# Reading the interface between ferrochelatase and a minibinder

One arginine of ferrochelatase, the enzyme that inserts iron to make heme, plays a double part at the site considered here. It pairs its charge with acidic side chains of the starting design, a 76-residue minibinder, while also lying against one of that binder's aromatic rings.

Target sequence: MEFELQIIKWRVLVFFYMANRGVLMINVGTPDEPTVESVRSYLREFLLDPDVIDAPYLIRQLLVRGIILRVRPRKVAPLYKKIWMEEGSPLRVYSERIADSVSATLNDIKIEHAMRYGNPSIKDGLQKLMDSGVNELLLLPMFPHHAQATTETALKHAYKELKDLDWQPDVIEMGNFQTDDNYINPLASSIEPHLDDDTHLLFSYHGLPVSHVKRVDRSKNHCQKVDNCCSISCDANELCYGHHCMETSIAVSKKLGLPSDRWSISFQSRLGPVKWLTPSTSDMVRTLVERGVRKLAIVAPAFLADGLETLEELDIGIREEFEEHGGQRLTVIKCLNDNPDWIAGLTDMVEQKFSPSVPA

Starting binder sequence: PDFDLDRPDPDFNRRLYFYLMDVGRERGDDDFIEYLEDRKEENGYYFELDELFFALNAYDPRYLEDFAFFLLDWFQ

Predicted starting complex, target first:
């Protein structure tokens, strides 16, 4: 009788344990300033990551410090200057706006944003959540489509920093959301105003080397070996970046009622003639103009916030190519950024991932 | 002494080209050899070293070790 009462009292005390929920939204990163020195600092962190440059430690140090950091920052800093906002880097500004907007809707959940490379760091974001007493942590890589160079490196680094902080919250991962209606619906709505009867829609995704895509094919017999391998859903391509990109493109095109001859898929940010996912965005734009397309709308679904790869590469670089080949109108559709429909969808995704609240 | 990383001299570029061709041949890597030959047709022997670095990393990072050993040998 007394012992049973102590057990009941103990269970009541455990039941009143408050879940203190936090979210860490993680993006790739951006320089602090559009200067050569700030770009060098950012590239130093990025390119010394063995998940980015897969070479032995000494080889990576020699090449990156001896060549790349002496040459590349001078080429890249002017590109950032072209797209720099009054408030700073577009990627950071929009990442802050996204986090602030979600926080305003979810005032019982602590929201922080962080960068895999540069500032604010994953360590800093985790420290703030830990200091706030968070005990249930959602890790949210801001990447709808799975890739080692984005999703996996972000999560690996977050777990490393959790270990270094000696912090063991209950961890939840968002996972991929390449076909989630909370993502697809606001994406489709953002695209629709830019389409008329004569406008072709181009989905441009961040490129990956074919070797990186093949590493996640669990069957070893599907990727690049089966006709239309990216269009067929199976266990072999569950984590395939190319398949995720195709799934998003199909889902959005279906939502928009677009027939298959009104949209295309391509991959941007490629280097050299090595085997990357094809077709390249540059090649596809040329092909579309040769086919008679004169009005083109480009969307970049892999990027939830605008940055160099959208504002410079697409809106400046691809525009010049499109016009040079005889195109008449290019519309580069903004990333979702802090679009209110996206914020509502993202908020719902966050709520769905958390366990039911324990009453206060 | 005065090596320009942005624009390596013609002898450096030519030796780097044939070095990488030899490495590709030793590995039987016909795709890499074709890349180098196509690049030579478009650009001659000139390399932008940062572009080469990223291309090698994306294609097969093993070539980064060969690139680094070439650099070490050149600057000894």
């Amino acid at each position: 009788m007394e012992f049973e009462l102590q057990i009941i009292k103990w269970r009541v005390l455990v039941f009143f344990y408050m879940a203190n929920r936090g979210v860490l939204m993680i993006n790739v990163g951006t320089p602090d300033e559009p200067t050569v020195e700030s770009v060098r600092s950012y590239l130093r962190e990025f390119l010394l990551d063995p998940d980015v440059i897969d070479a032995p430690y000494l080889i990576r140090q020699l090449l990156v410090r001896g060549i790349i950091l002496r040459v590349r920052p001078r080429k890249v800093a002017p590109l950032y200057k072209k797209i720099w906002m009054e408030e700073g880097s577009p990627l950071r500004v929009y990442s802050e706006r996204i986090a602030d907007s979600v926080s305003a809707t979810l005032n019982d959940i602590k929201i922080e944003h962080a960068m895999r490379y540069g500032n604010p760091s994953i360590k800093d974001g985790l420290q703030k959540l830990m200091d706030s007493g968070v005990n249930e942590l959602l890790l949210l890589p801001m990447f709808p489509h799975h890739a080692q160079a984005t999703t996996e490196t972000a999560l690996k680094h977050a777990y490393k920093e959790l270990k270094d902080l000696d912090w063991q919250p209950d961890v939840i991962e968002m996972g991929n959301f390449q076909t989630d209606d909370n993502y697809i619906n606001p994406l489709a709505s953002s695209i629709e105003p830019h389409l008329d009867d004569d406008t072709h829609l181009l989905f441009s995704y961040h490129g990956l080397p074919v070797s990186h895509v093949k590493r996640v094919d669990r069957s070893k017999n599907h990727c690049q070996k089966v006709d239309n391998c990216c269009s067929i859903s199976c266990d072999a391509n569950e984590l395939c970046y190319g398949h995720h990109c195709m799934e998003t493109s199909i889902a959005v095109s279906k939502k928009l009622g677009l027939p298959s001859d009104r949209w295309s898929i391509s991959f941007q940010s490629r280097l050299g003639p090595v085997k990357w996912l094809t077709p390249s965005t540059s090649d596809m734009v040329r092909t579309l103009v040769e086919r008679g397309v004169r009005k083109l709308a480009i969307v970049a679904p892999a990027f939830l916030a605008d940055g160099l790869e959208t504002l410079e590469e697409l809106d400046i670089g691809i525009r010049e190519e499109f016009e040079e080949h005889g195109g008449q109108r290019l519309t580069v559709i903004k990333c979702l950024n802090d679009n209110p429909d996206w914020i509502a969808g993202l908020t719902d995704m966050v709520e769905q991932k958390f366990s039911p609240s324990v009453p206060a | 002494p005065d090596f320009d990383l942005d624009r390596p001299d013609p002898d450096f570029n030519r030796r780097l080209y044939f070095y990488l061709m030899d490495v590709g041949r030793e590995r039987g890597d016909d795709d890499f050899i074709e890349y180098l030959e196509d690049r030579k047709e478009e650009n001659g022997y000139y390399f932008e070293l940062d572009e080469l670095f990223f291309a090698l990393n994306a294609y097969d990072p093993r070539y980064l070790e060969d690139f680094a050993f070439f650099l070490l040998d050149w600057f000894q």

All structures here are modeled, so every effect on binding is a prediction, not a measurement.

The arginine is the target's Arg72. Beside it lies a hydrophobic helical surface that includes Ile59, Leu63, Ile67 and Ile68, covered by the binder's helices 3 and 4. A target loop from Leu271 to Trp276 meets helices 2 and 3. Each trial replaces binder residues in the best design so far and is judged against that design.

## The hydrophobic surface and its rim

Trial 1 puts tyrosine in place of Phe54, valine in place of Leu64 and glutamine in place of Phe69. The variant is far less likely to bind, by the model, and is dropped. In the starting design, Phe54 of helix 3 rests against the target's Leu47, Arg72 and Leu271. On helix 4, Leu64 meets the target's Ala55 and Leu63, and Phe69 meets its Ile59. The variant cannot be placed reliably, so its contacts are unknown. Adding polar groups and shortening a side chain could each spoil the hydrophobic fit.

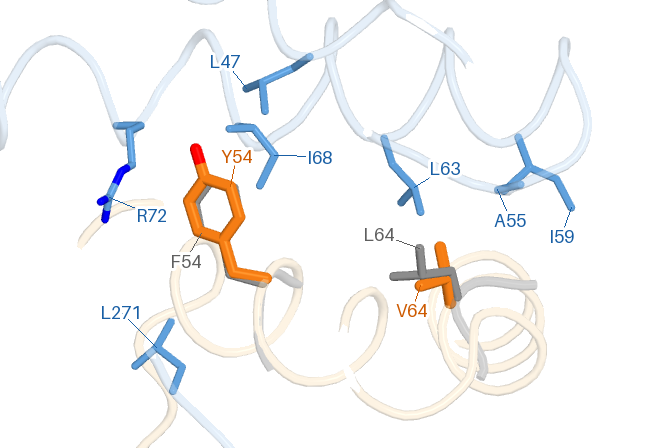
Tyrosine in place of Phe54 and valine in place of Leu64 near the target's Leu47, Leu63, Arg72 and Leu271, with old side chains gray, new ones orange and target residues blue. Each close-up shows one of several predicted models, with close polar atoms joined by dashes; the text counts only contacts that most of the models share.

Trial 2 tests glutamate in place of Arg62, on helix 4. This design is predicted to bind more weakly and is set aside. The arginine has no consistent partner on the target, whereas the glutamate lies against the target's Lys75, with the binder sitting differently. An acid near a lysine sounds attractive, but here the new contact belongs to a changed arrangement that fares worse overall.

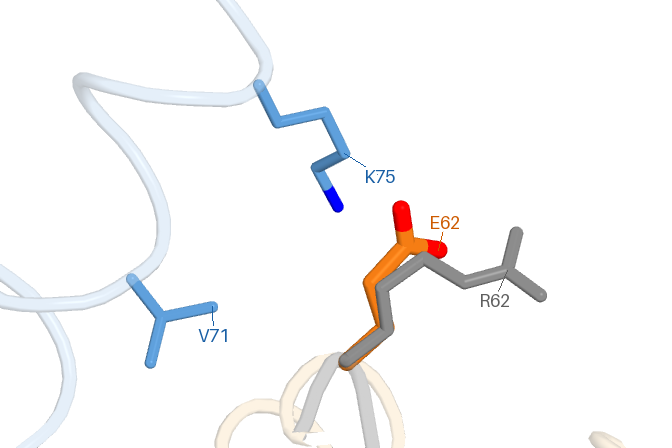
Glutamate in place of Arg62 near the target's Val71 and Lys75, with the old binder superimposed on the new pose.

Trial 3 combines arginine in place of Leu5, phenylalanine in place of Tyr35 and lysine in place of Leu71. The calculation strongly disfavors the set, and it is not kept. Leu5, in the binder's opening loop, and Leu71, on helix 4, both ordinarily touch the target's Ile67, and Leu5 also reaches its Arg70. Tyr35 of helix 2 lies on the target's Pro273. No dependable complex emerges for the variant. Placing charges around a hydrophobic isoleucine is a plausible cause, though the effects cannot be separated.

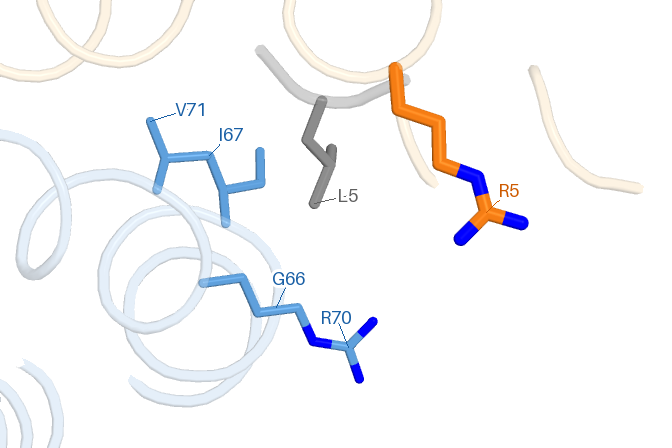
Arginine in place of Leu5 near the target's Ile67 and Arg70, with the variant superimposed on the earlier design's pose.

## Helix 3 and its neighbors

Trial 4 brings leucine in place of Asn57, valine in place of Phe67 and methionine in place of Phe69. Predicted binding is much weaker, so the starting design stays. Asn57, on helix 3, forms hydrogen bonds to the target's backbone at Val52 and Asp54 and touches its Ile53. Leucine is similar in size, but its side chain cannot make those bonds. Helix 4 also loses the ring of Phe67 from the target's Leu63 and Ile67, and that of Phe69 from its Ile59. The variant's position is uncertain, and any of these losses might contribute.

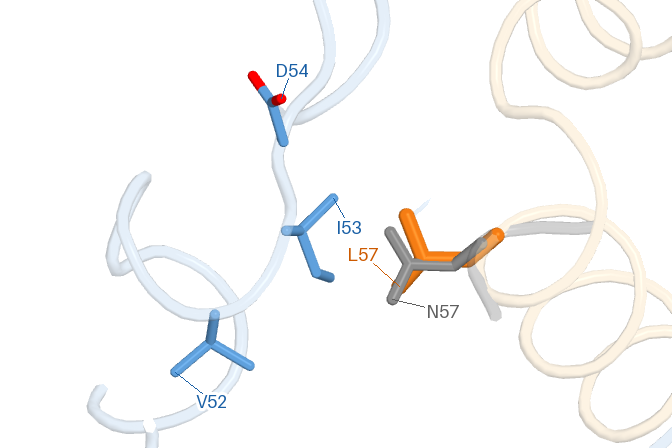
Leucine in place of Asn57 beside the target's Val52, Ile53 and Asp54.

Trial 5 uses aspartate in place of Glu48, phenylalanine in place of Leu49 and aspartate in place of Glu51. By the model, binding becomes far less likely, and the replacements are discarded. Around the start of helix 3, Glu48 forms a salt bridge with the target's Lys75, Glu51 forms one with its Arg72, and Leu49 touches its Ile67. Aspartate keeps the charge but is one carbon shorter, and phenylalanine needs more room than leucine. Lost reach or crowding may be responsible, but there is no trustworthy structure in which to check.

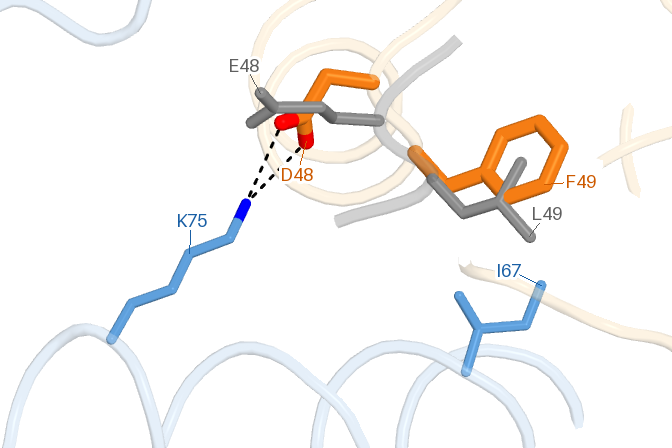
Phenylalanine in place of Leu49 and aspartate in place of Glu48, with the target's Ile67 and Lys75.

Trial 6 places leucine in place of Tyr35, threonine in place of Ala58 and valine in place of Tyr59. The result is strongly disfavored by the calculation and goes no further. The original residues all meet the same target loop, at Pro273, Trp276 and Val274 respectively. The variant finds no convincing position. It gives up broad aromatic surfaces, and threonine and valine branch close to the backbone, which may unsettle the end of helix 3.

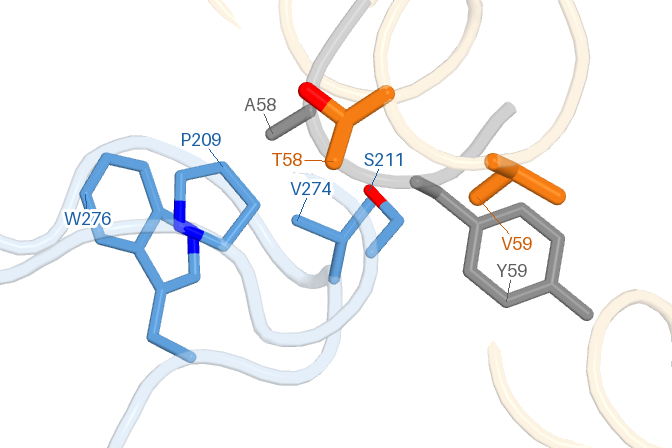
Threonine in place of Ala58 and valine in place of Tyr59 near the target's Pro209, Val274 and Trp276.

Trial 7 has valine in place of Tyr35, tyrosine in place of Leu49 and tryptophan in place of Phe69. It is predicted to bind much more weakly, leaving the starting design in the lead. The side chain against the target's Pro273 shrinks, while those against its Ile67 and Ile59 grow. The new contacts cannot be read with confidence, but the result suggests that shape matters here as well as hydrophobic character.

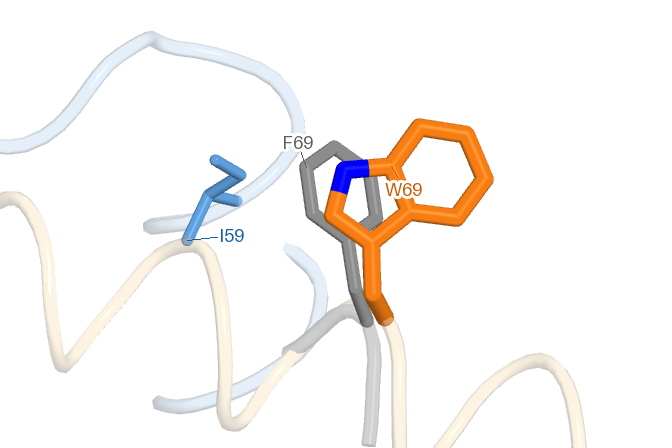
Tryptophan in place of Phe69 beside the target's Ile59.

## The opening loop and the center of the site

Trial 8 tries glutamate in place of Asp2. The variant is about as likely to bind as before, by the model, and is not adopted. Neither side chain holds a steady contact with the target from this spot in the opening loop, and the charge is the same, which fits the neutral result.

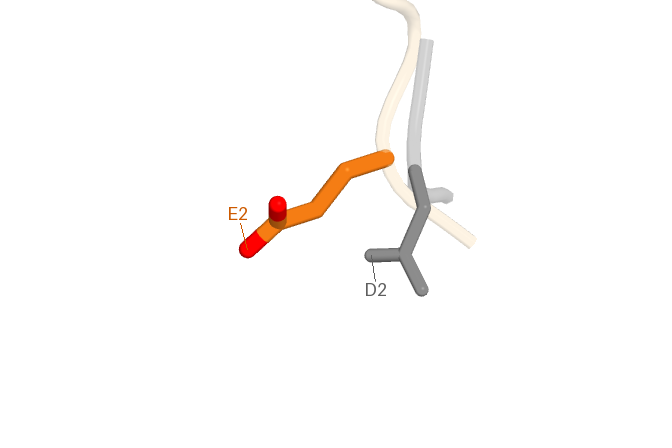
Glutamate in place of Asp2, with no target residue near enough to draw.

Trial 9 joins aspartate in place of Glu48, phenylalanine in place of Glu51 and leucine in place of Phe53. The calculation disfavors this design, so it too is left behind. Phe53 of helix 3 nestles among the target's Ile53, Leu63, Val64 and Ile68, a space that leucine may fill less well. The other replacements shorten the acid paired with the target's Lys75 and remove an acid paired with its Arg72. With no reliable placement for the variant, packing and charge both remain possible explanations.

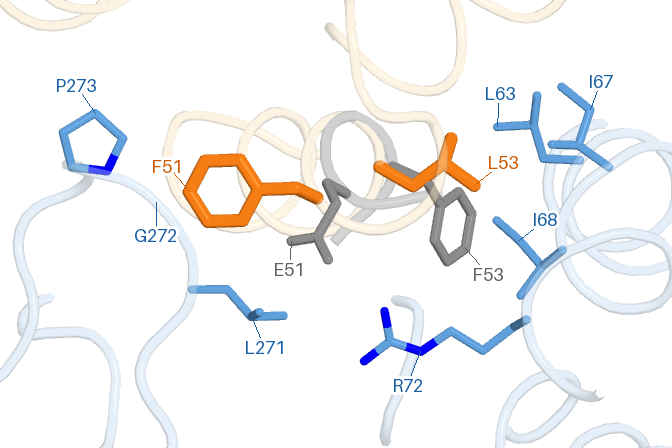
Leucine in place of Phe53 and phenylalanine in place of Glu51 near the target's Leu63, Ile68 and Arg72, with the variant superimposed on the earlier design's pose.

## Around the contact surface

Trial 10 introduces glutamate in place of Asp2, aspartate in place of Pro10 and isoleucine in place of Arg39. The variant is predicted to bind more tightly and becomes the best design so far. These positions, in the opening loop, helix 1 and helix 2, have no stable target contacts before or after, so contacts do not explain the gain. Glu2 alone is neutral in trial 8, which points toward the other replacements or the combination.

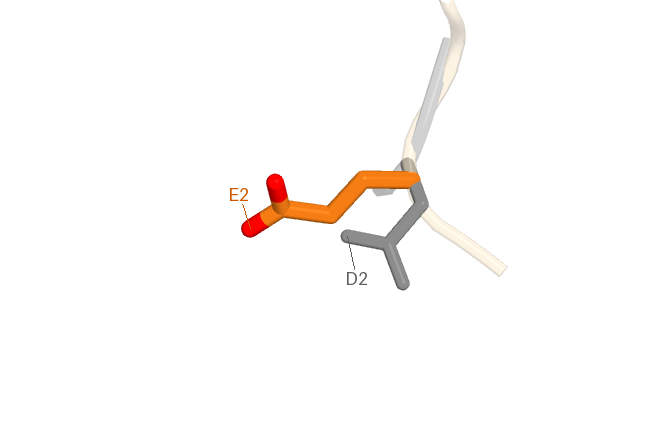
Glutamate in place of Asp2, with no target residue within drawing range.

Trial 11 adds tyrosine in place of Asn13, on helix 1. The model makes this variant far less likely to bind, and the trial 10 design stands. Asn13 has no regular contact with the target, yet with tyrosine there the binder can no longer be placed with confidence. The contacts offer no reason for this.

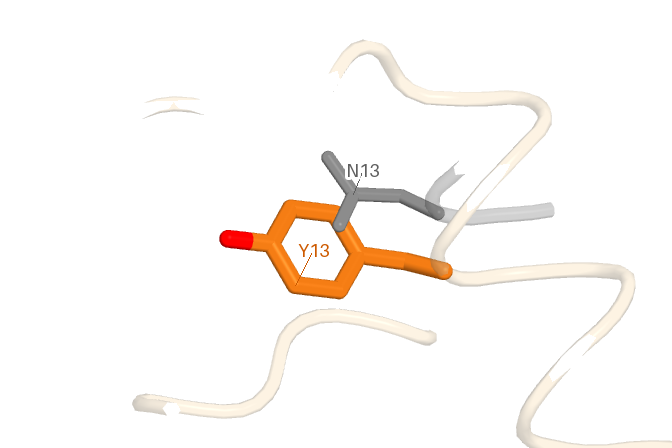
Tyrosine in place of Asn13, with no target residue close enough to show.

Trial 12 sets asparagine in place of Asp60, in the loop between helices 3 and 4. The replacement is favored by the calculation and is carried forward. Neither residue steadily touches the target. Removing a negative charge might ease repulsion from the target's Asp54, which the binder's neighboring Pro61 touches, but that is only an inference.

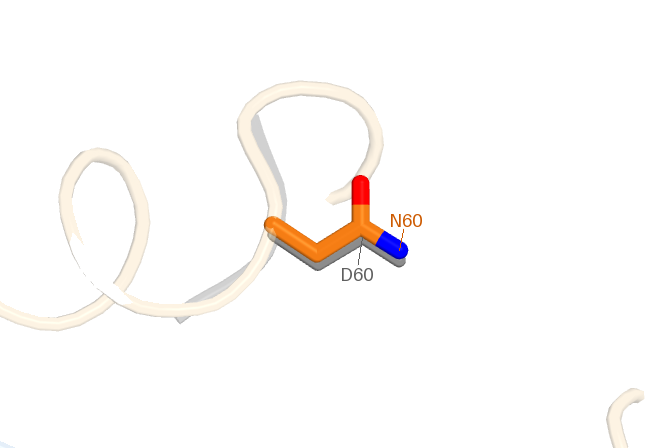
Asparagine in place of Asp60, with no target residue near enough to appear.

Trial 13 combines valine in place of Pro8, tyrosine in place of Asn13 and glutamate in place of Asp73. This design is more likely to bind, by the model, and all three replacements are kept. None makes a lasting target contact from its place in the opening loop, helix 1 or helix 4, but the interface shifts elsewhere. The binder's Phe3 settles onto the target's Leu62, Gly66 and Ile67. Meanwhile, the binder's Leu5 leaves the target's Ile67, its Asp6 loses a salt bridge with the target's Arg74, and its Phe54 leaves the target's Ile68.

Removing a proline may let the opening loop rearrange, although no trial isolates that replacement. Tyr13, strongly disfavored in trial 11, is accommodated here, so its effect appears to depend on the surrounding sequence.

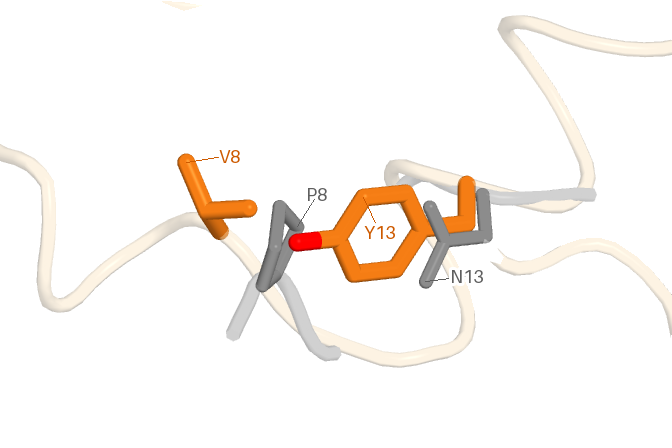
Valine in place of Pro8 and tyrosine in place of Asn13, with no target residue close enough to draw.

## The edges of the interface

Trial 14 tests glycine in place of Leu5, tryptophan in place of Tyr35 and isoleucine in place of Leu71. Binding is predicted to be much weaker, and the trial 13 design remains the best so far. Trp35 keeps the tyrosine's contacts with the target's Gly272 and Pro273, and Ile71 still meets the target's Ile67, which the binder's Phe67 now touches too. However, Gly5 loses the leucine's hold on the target's Arg70, and the binder's Phe3 slips off the target's Leu62 and Gly66. A flexible glycine may loosen the opening loop, though the other replacements could share the blame.

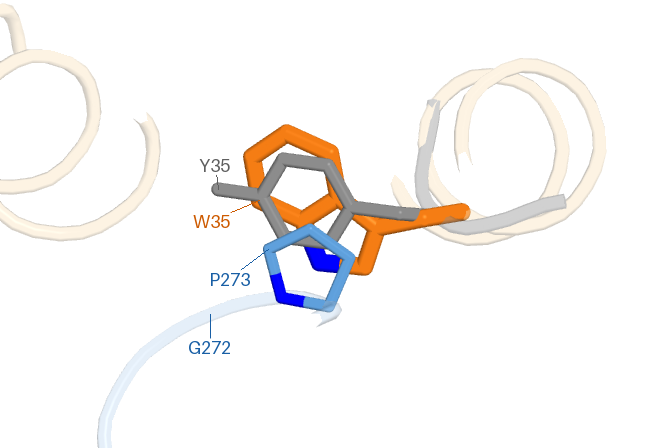
Tryptophan in place of Tyr35 beside the target's Gly272 and Pro273.

Trial 15 puts tyrosine in place of Phe3, isoleucine in place of Glu48 and asparagine in place of Glu65. The calculation strongly disfavors the variant, and it is dropped. Tyr3 retains a backbone hydrogen bond to the target's Arg70 and still covers its Gly66 and Ile67, but no longer its Leu62. Ile48 cannot form a salt bridge and only grazes the target's Lys75. On helix 4, the shorter Asn65 scarcely reaches the target's Pro56 and Ile59, where the glutamate rests. The binder's Phe69 gains contact with that Ile59, apparently too little to compensate.

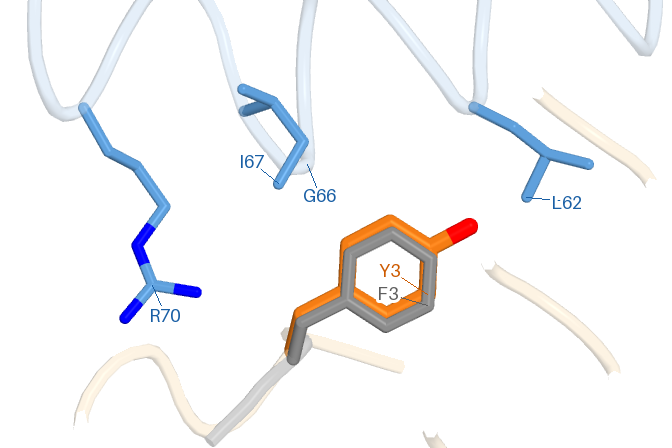
Tyrosine in place of Phe3 near the target's Leu62, Gly66, Ile67 and Arg70.

## The whole interface

The best design overall comes from trial 13 and is predicted to bind much more tightly than the start. It carries Glu2, Val8, Asp10, Tyr13, Ile39, Asn60 and Glu73.

Final binder sequence: PEFDLDRVDDDFYRRLYFYLMDVGRERGDDDFIEYLEDIKEENGYYFELDELFFALNAYNPRYLEDFAFFLLEWFQ

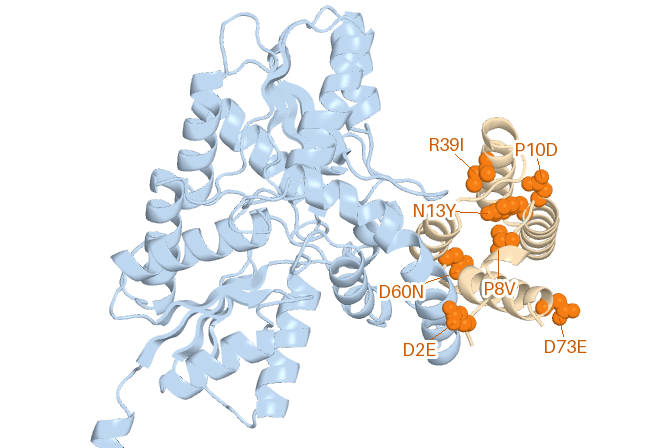
The final complex, with the target pale blue, the binder pale orange and the side chains that differ from the start shown as orange spheres.

This interface is modeled with confidence. Among the new residues only Glu2 contacts the target, forming a salt bridge with Arg70 that is not evident when the replacement first enters. The predicted gains therefore seem largely indirect.

For this target, the predictions favor a hydrophobic center, with aromatic rings at binder positions 53, 54 and 67 and leucines at 49, 64 and 71. At the edges, they favor the binder's Phe3 and Leu5 along the target's helical surface, and its Tyr35 and Tyr59 against the target loop around Pro273. The favored design also keeps Asn57 bonded to the target's backbone, Glu65 against the target's Pro56 and Ile59, and the acids Glu48 and Asp50 at the basic patch formed by the target's Arg72 and Lys75.

The predictions disfavor sets of replacements that shrink, enlarge or add polarity to the hydrophobic contacts, or that shorten or remove the interface acids, as well as glutamate at binder position 62. Most of this evidence comes from grouped replacements, and Asp50 is never varied, so individual preferences remain inferences. On the whole, the calculation favors preserving the central contacts while adjusting the binder around them.